Recognizing a charged helical surface on ribosomal RNA small subunit methyltransferase E

The binding site on ribosomal RNA small subunit methyltransferase E mixes arginines, lysines and carboxylates with a few nonpolar side chains, mostly on helices. A binder has to cover the nonpolar patches while compensating the charged groups for the water they lose. The candidate here is a 67-residue minibinder with three helices.

Target sequence: MRIPRIFTDTPLQAGAEAQLDDNAAQHVGRVLRMQPGQALSLFNGDGHDYRALIASASKKNVTVQVGHSTANSSESALEIVLGQTLSKGDRMDYAVQKATEMGVTRIVPLSTERCDVRLKGDREDKRLNHWRSVAISAAEQCGRARVPDILPVMNITEWLEYSQRCDVRLVLHHRTEQSLNSLAKPNSVALMIGPEGGLSADEIAQAEKSGFLPVTLGPRVLRTETAPVAAMALCQWLWGDFGA

Starting binder sequence: NRILRRFRRYLRYFFYDERIIDRFLRLFMERFGDEDFFDDPDDDDNYYEAFWFAQKFLNYFYWNYLR

Backbone model:
Amino acid sequence: MRIPRIFTDTPLQAGAEAQLDDNAAQHVGRVLRMQPGQALSLFNGDGHDYRALIASASKKNVTVQVGHSTANSSESALEIVLGQTLSKGDRMDYAVQKATEMGVTRIVPLSTERCDVRLKGDREDKRLNHWRSVAISAAEQCGRARVPDILPVMNITEWLEYSQRCDVRLVLHHRTEQSLNSLAKPNSVALMIGPEGGLSADEIAQAEKSGFLPVTLGPRVLRTETAPVAAMALCQWLWGDFGA
Amino acid sequence: NRILRRFRRYLRYFFYDERIIDRFLRLFMERFGDEDFFDDPDDDDNYYEAFWFAQKFLNYFYWNYLR
């Protein structure tokens, strides 16, 4: 039987007993229906995996005896900041999940001209919390010991300013001749992914003026949820942890 | 049930075989079918709660029923 990986938003220390936070307790107790004596692998974002045994379990209260810790080495040294234009429900969830698997550091949902999704107020907070839960579940599944950050929604002006922090800034655009192979190896990369209808000419021009390089991934048009996966796979191959 | 229809759309990103999706949804309903979030399946808050459980259960389902 596979030992489950469980994120917990609580401190963990080898040799100590811990009470899991509400979400982790529901995961263990309600979803997995685990019993005292069964093993878990816990992480809280400190970069370690902790073996643990369930000491007590109910649907909303789980305590564990924390055992051996192991440094987790699954994080890429390449910082990837993904600017992902908002898309309808399932597509955005897919993009967040797969970006987490690809080693993304931070995801910035973007509001662009041709974006079909508009979020304000309480609806934005609920969607951000939902995407954070998607990233947590993806990290649990793929073996990361850090959960990528999901930042508040940004417009183009905010995104272009924020992304200045990255060494290389790429916008996916199907009308360019430059390839990723021609770029000097960076320590950080920002990726800008447009909506289903594409970024407007003004948005592309603003991104280029801000230092974004338009790049093409082959001759076919990639869907908005496919593009980030393909782009990140190539970035990790060229500059990150996929390559030799 | 609107929650289940939304789950099916999401699961189609990961499984092209509808029989796998049907099996997941059946097992999910066996485990969670009497949960309060099914009381109003059109409420988005209930959907997000249900989705949280579905994500955790999907990881369990993959390793215990597909592997």

All structures and changes in binding described here come from computation, not experiment. Each mutant is made from, and compared with, the reference, meaning the best design so far. Replacements are always in the binder.

The first mutant changes arginine 9 to asparagine, phenylalanine 32 to valine and tyrosine 48 to arginine. The original residues respectively pair with target Asp90, touch target Val31 and lie against target Arg127 and His130. The mutant underperforms in silico. The Asp90 salt bridge and that Val31 contact disappear, while Arg48 sits near the like charge of target Lys126. Any of these could contribute.

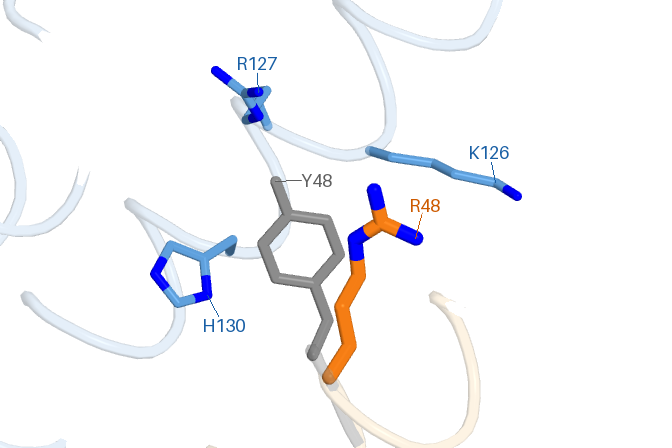
Tyrosine 48 to arginine near target Lys126, Arg127 and His130, with the old side chain gray, the new one orange and target residues blue. The close-ups each come from a single predicted structure, whose polar contacts are dashed; the discussion ignores those that don't recur across predictions.

Next, arginine 31 to tyrosine accompanies phenylalanine 32 to leucine. Binder Arg31 hydrogen-bonds to target Val31 and Arg33, and its neighbor Phe32 rests on that valine. The calculation strongly disfavors the pair. Tyr31 preserves the hydrogen bonds, but Leu32 leaves the valine and only grazes target Arg33. Lost packing may matter, although it hardly explains so large a drop.

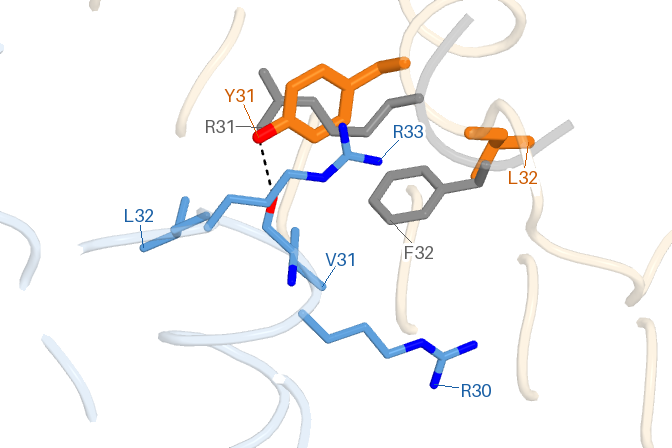
Arginine 31 to tyrosine and phenylalanine 32 to leucine beside target Arg30, Val31, Leu32 and Arg33.

Phenylalanine 32 to leucine is then combined with tyrosine 10 to lysine, replacing a ring that lies against target Asp90 and Asp93. This is predicted to diminish binding. Lys10 forms salt bridges with both aspartates, while Leu32 finds no lasting contact. Exposed ion pairs compete with water and may not repay the loss of aromatic packing.

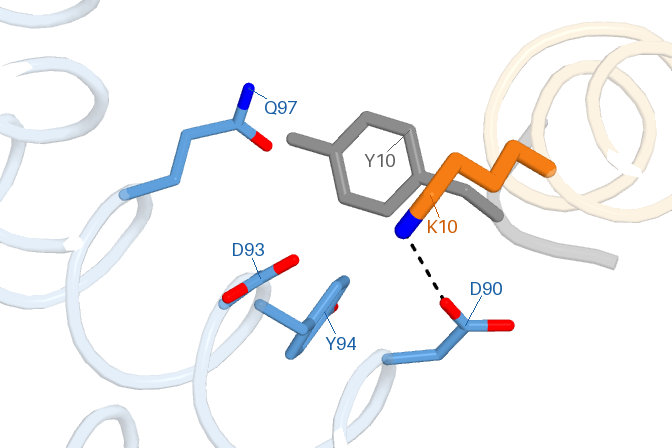
Tyrosine 10 to lysine near target Asp90, Asp93, Tyr94 and Gln97.

Another mutant joins arginine 31 to tyrosine with lysine 56 to glutamate. The lysine touches target His27 and Val31, hydrogen-bonds to Ser137 and pairs with Glu140. The result is far inferior by the score. Glu56 hydrogen-bonds to target His27 and Ser137 but puts negative charge beside Glu140, a plausible penalty. Tyr31 also loses the hydrogen bond to target Val31.

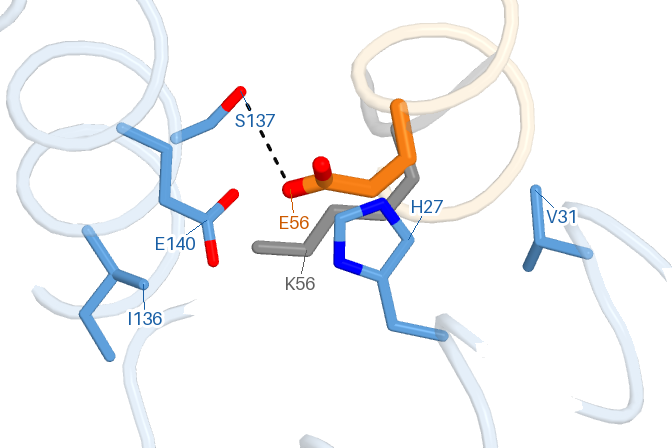
Lysine 56 to glutamate among target His27, Val31, Ser137 and Glu140.

In the third helix, phenylalanine 53 to valine and tryptophan 63 to aspartate remove rings that touch, respectively, target Arg30 and Val31, and target Arg2. The mutant outperforms the reference in silico and takes its place. Val53 retains the Val31 contact, Asp63 only brushes Arg2, and binder Glu49 pairs with target Arg30. That salt bridge also appears in the preceding mutants, so it cannot alone explain the gain. Both rings seem dispensable.

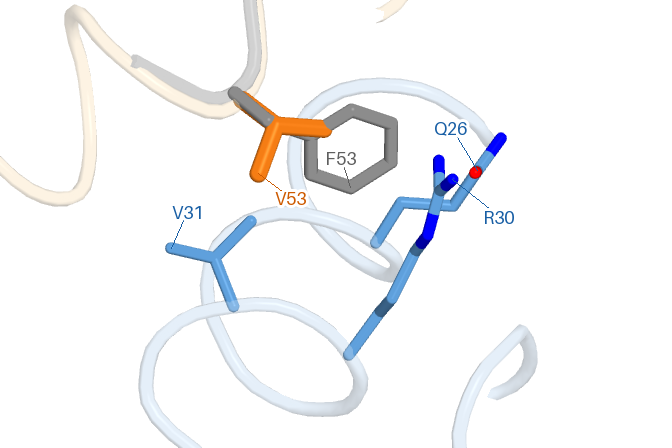
Phenylalanine 53 to valine near target Gln26, Arg30 and Val31.

The next mutant carries tyrosine 13 to phenylalanine, tyrosine 48 to leucine and phenylalanine 57 to aspartate. Tyr13 contacts target Asp90, Arg91, Tyr94 and Glu225, Tyr48 hydrogen-bonds to target Arg127, and Phe57 scarcely reaches target Val31. The combination is predicted to be very damaging. Phe13 loses Arg91 and Glu225, Leu48 keeps only target His130, and Asp57 remains marginal. The tyrosine hydroxyls may suit these charged surroundings, though the aspartate could also disturb the binder's own packing.

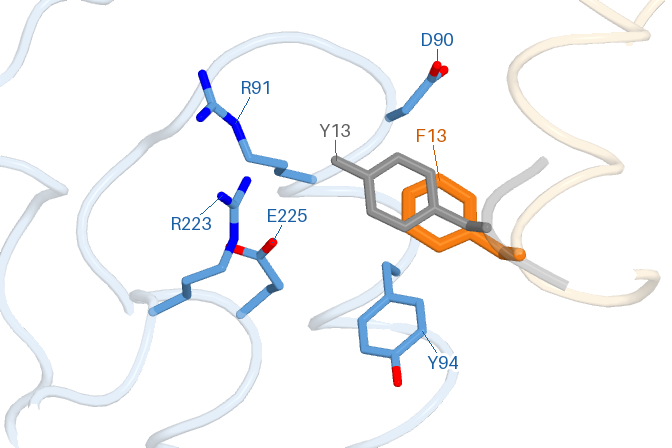
Tyrosine 13 to phenylalanine near target Asp90, Arg91, Tyr94 and Glu225.

Valine 53 to aspartate and lysine 56 to asparagine alter two residues touching target Val31, the lysine also reaching target Ser137 and Glu140. This mutant underperforms by a wide margin in silico. Asp53 pairs with target Arg30, but binder Glu49 loses that partner, and the short Asn56 retains only target His27. A carboxylate against valine and the loss of a long cation are both likely costs.

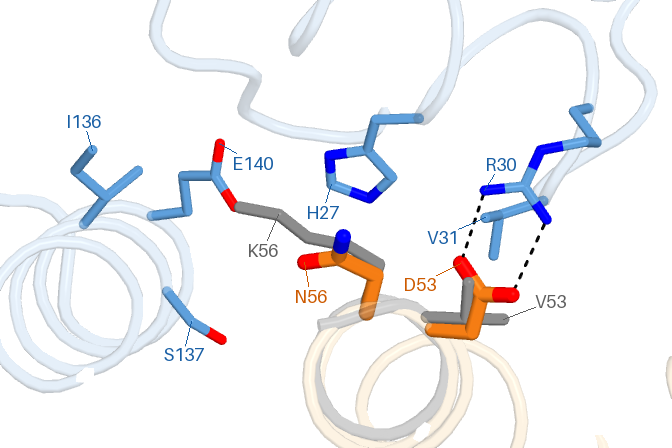
Lysine 56 to asparagine and valine 53 to aspartate near target His27, Arg30, Val31 and Glu140.

Glutamine 55 to leucine is tested with tyrosine 60 to serine. The glutamine hydrogen-bonds to target Ser133 and lies on Val134 and Ser137, while the tyrosine covers target Met1 and Leu32. The calculation disfavors this mutant. Leu55 keeps the packing without the hydrogen bond, and Ser60 hardly reaches target Leu32. Uncovering that nonpolar patch is a reasonable explanation.

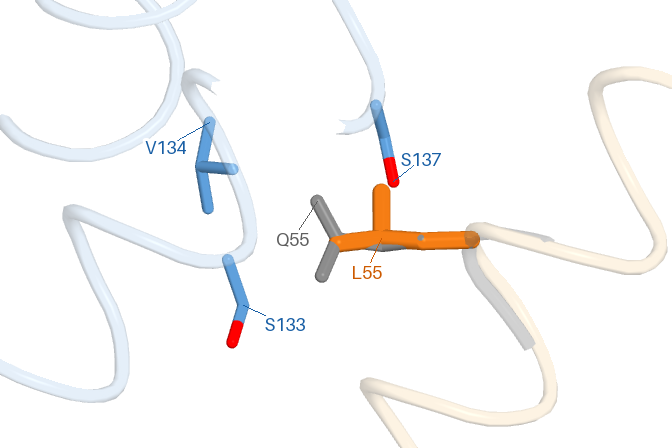
Glutamine 55 to leucine against target Ser133, Val134 and Ser137.

Phenylalanine 14 to leucine, aspartate 44 to glutamate and lysine 56 to arginine come together next. Phe14 touches target Tyr94, Gln97 and Lys98, Asp44 has no stable partner, and Lys56 still pairs with target Glu140. Predicted to boost binding, the set becomes the reference. Leu14 keeps only Tyr94, and Glu44 remains free. Arg56 lies on target His27 and hydrogen-bonds to the backbone of Ser133, without the Glu140 salt bridge. Position 56 may therefore need a long, positive hydrogen-bond donor more than that particular ion pair, although no replacement is isolated.

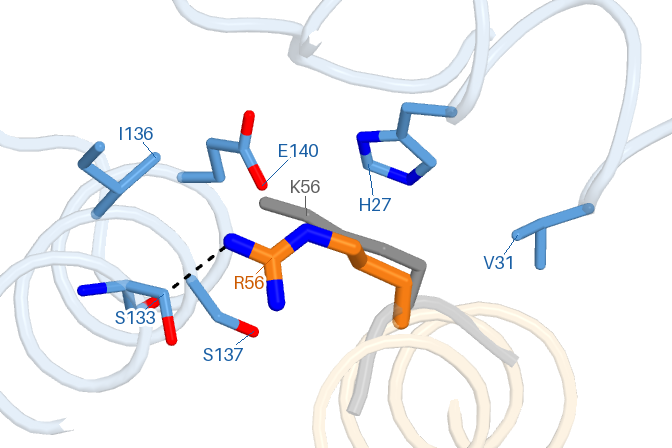
Lysine 56 to arginine among target His27, Ser133, Ser137 and Glu140.

Glutamine 55 to methionine and aspartate 63 to arginine replace one residue lying on target Val134 and Ser137 and another just reaching target Arg2. They are predicted to be tolerated, with essentially no change, and the reference stays. Met55 hydrogen-bonds through its backbone to Ser137, and Arg63 touches target Arg2 and Pro4, while binder Tyr60 and Asn64 lose target Met1. Gains and losses may cancel.

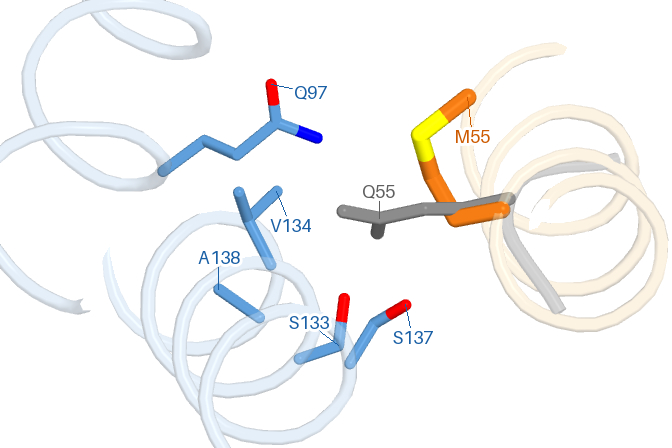
Glutamine 55 to methionine near target Ser133, Val134 and Ser137.

Arginine 31 to leucine is paired with phenylalanine 51 to tryptophan. The arginine now hydrogen-bonds to the backbone of target Val31 and Leu32, and the phenylalanine touches target Asp93, His130 and Val134. The mutant is inferior by the score. Leu31 keeps only target Arg33, and Trp51 loses Asp93. The larger ring may fit less well, and leucine's side chain cannot donate hydrogen bonds.

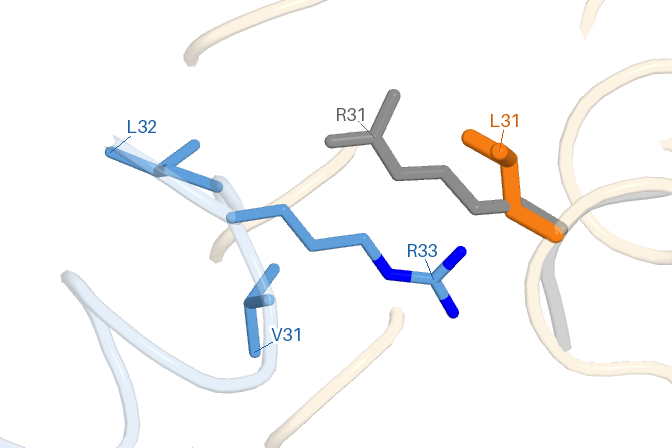
Arginine 31 to leucine beside target Val31, Leu32 and Arg33.

Arginine 31 to tryptophan, at the same backbone-binding position, comes with leucine 14 to tyrosine, where the leucine rests on target Tyr94. The calculation finds little difference, so the reference is retained. Trp31 also keeps only target Arg33, and Tyr14 grazes target Gln97 and Lys98. The arginine's extra hydrogen bonds thus appear nonessential, which makes them a doubtful explanation for the preceding result.

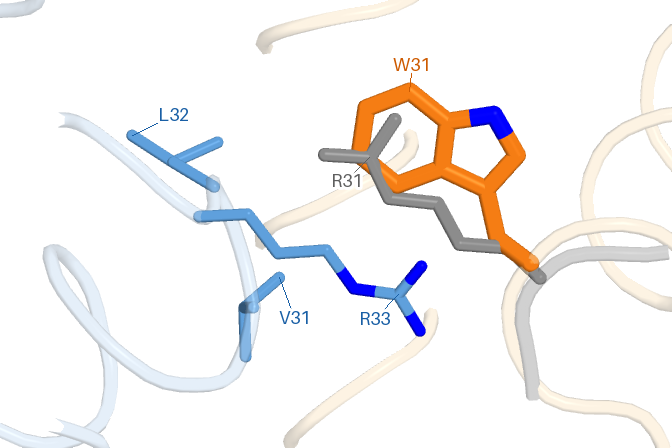
Arginine 31 to tryptophan beside target Val31, Leu32 and Arg33.

Tyrosine 13 to arginine, replacing a ring against target Asp90, Tyr94 and Glu225, is combined with glutamine 55 to methionine over target Val134 and Ser137. The pair is predicted to be advantageous and is carried forward. Arg13 bridges both carboxylates and still touches Tyr94, despite nearby target Arg91 and Arg223. Binder Tyr10 gains hydrogen bonds to the backbone of target Asp93 and Tyr94, and Met55 again bonds to Ser137. Since Met55 earlier belonged to a neutral mutant, Arg13 is the likelier contributor, though neither is tested alone.

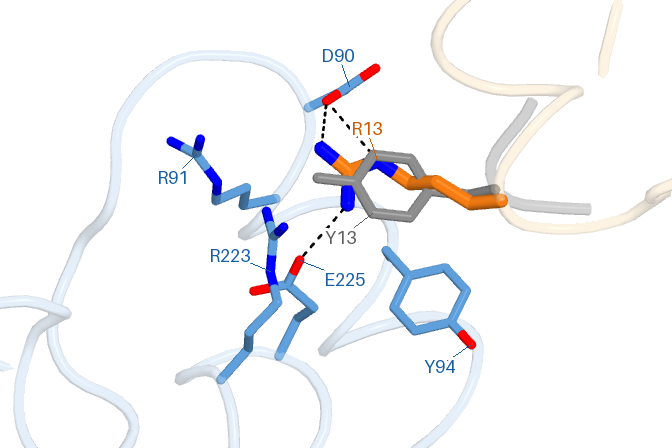
Tyrosine 13 to arginine among target Asp90, Arg91, Tyr94, Arg223 and Glu225.

A further mutant changes valine 53 to isoleucine, asparagine 59 to histidine and aspartate 63 to tyrosine. The old residues respectively touch target Val31, hydrogen-bond to target Ser137 and contact target Arg2. Binding is predicted to diminish. Ile53 adds target Arg30 and Tyr63 hydrogen-bonds to Arg2, but His59 keeps only target Gln141. Binder Met55 also loses Ser137, and Tyr10 loses its bonds to the target backbone, suggesting that the added bulk unsettles the fit.

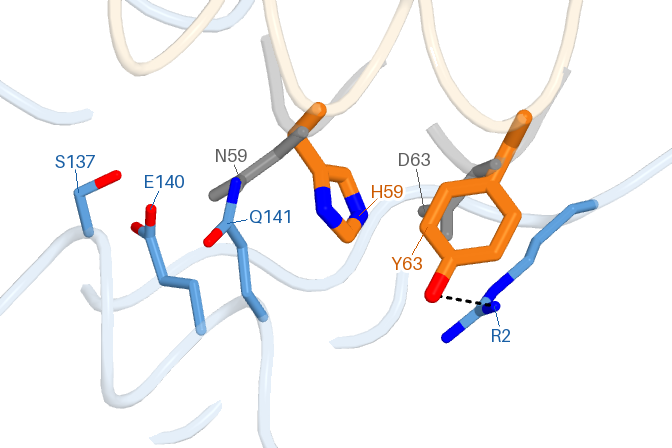
Asparagine 59 to histidine and aspartate 63 to tyrosine near target Arg2, Ser137, Glu140 and Gln141.

Phenylalanine 32 to histidine and methionine 55 to glutamine alter the residues meeting target Val31 and Ser137, respectively. The mutant is disfavored by the calculation. His32 adds a hydrogen bond to the Val31 backbone and Gln55 lies on target Val134 and Ser137, but binder Tyr10 again loses its bonds to the target backbone. Either more polar side chain might be responsible.

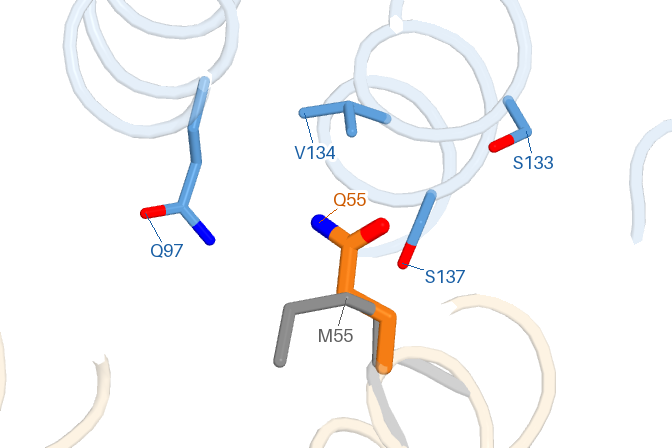
Methionine 55 to glutamine near target Gln97, Ser133, Val134 and Ser137.

The best design overall is therefore the reference carrying Arg13, Leu14, Glu44, Val53, Met55, Arg56 and Asp63. It far outperforms the starting binder in silico, and its interface is predicted with confidence.

Final binder sequence: NRILRRFRRYLRRLFYDERIIDRFLRLFMERFGDEDFFDDPDDEDNYYEAFWVAMRFLNYFYDNYLR

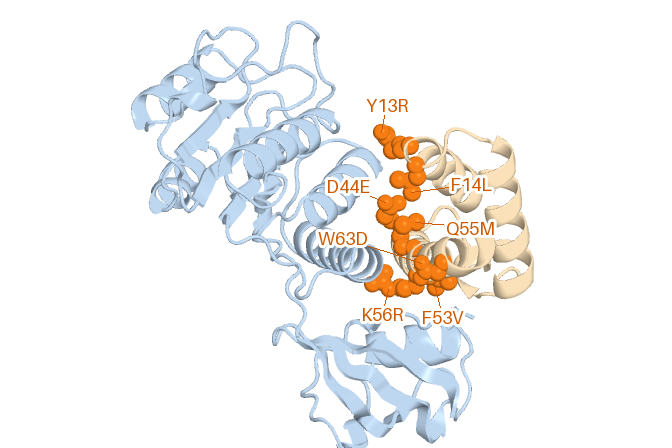
The final complex, with the target pale blue, the binder pale orange and side chains that differ from the start shown as orange spheres.

Because replacements come in groups, the preferences at single positions remain inferences. The predictions favor binder arginines at 9 and 13 facing target Asp90 and, for the latter, Glu225, with Tyr10 alongside. Around target Val31 and Leu32 they favor nonpolar cover from binder Phe32, Trp52, Tyr60 and a compact Val53. Along the target helix from Lys126 to Gln141 they favor binder Tyr48, Phe51 and Met55, a long cation at 56 and hydrogen-bonding Asn59. Binder positions 14 and 63 appear more permissive, and 31 accepts tryptophan in one setting.

The predictions argue against an acidic or short residue at 56, aspartate at 53, tyrosine at 31, stripping the rings from 32, 48 or 60, and trading nonpolar cover for an added salt bridge.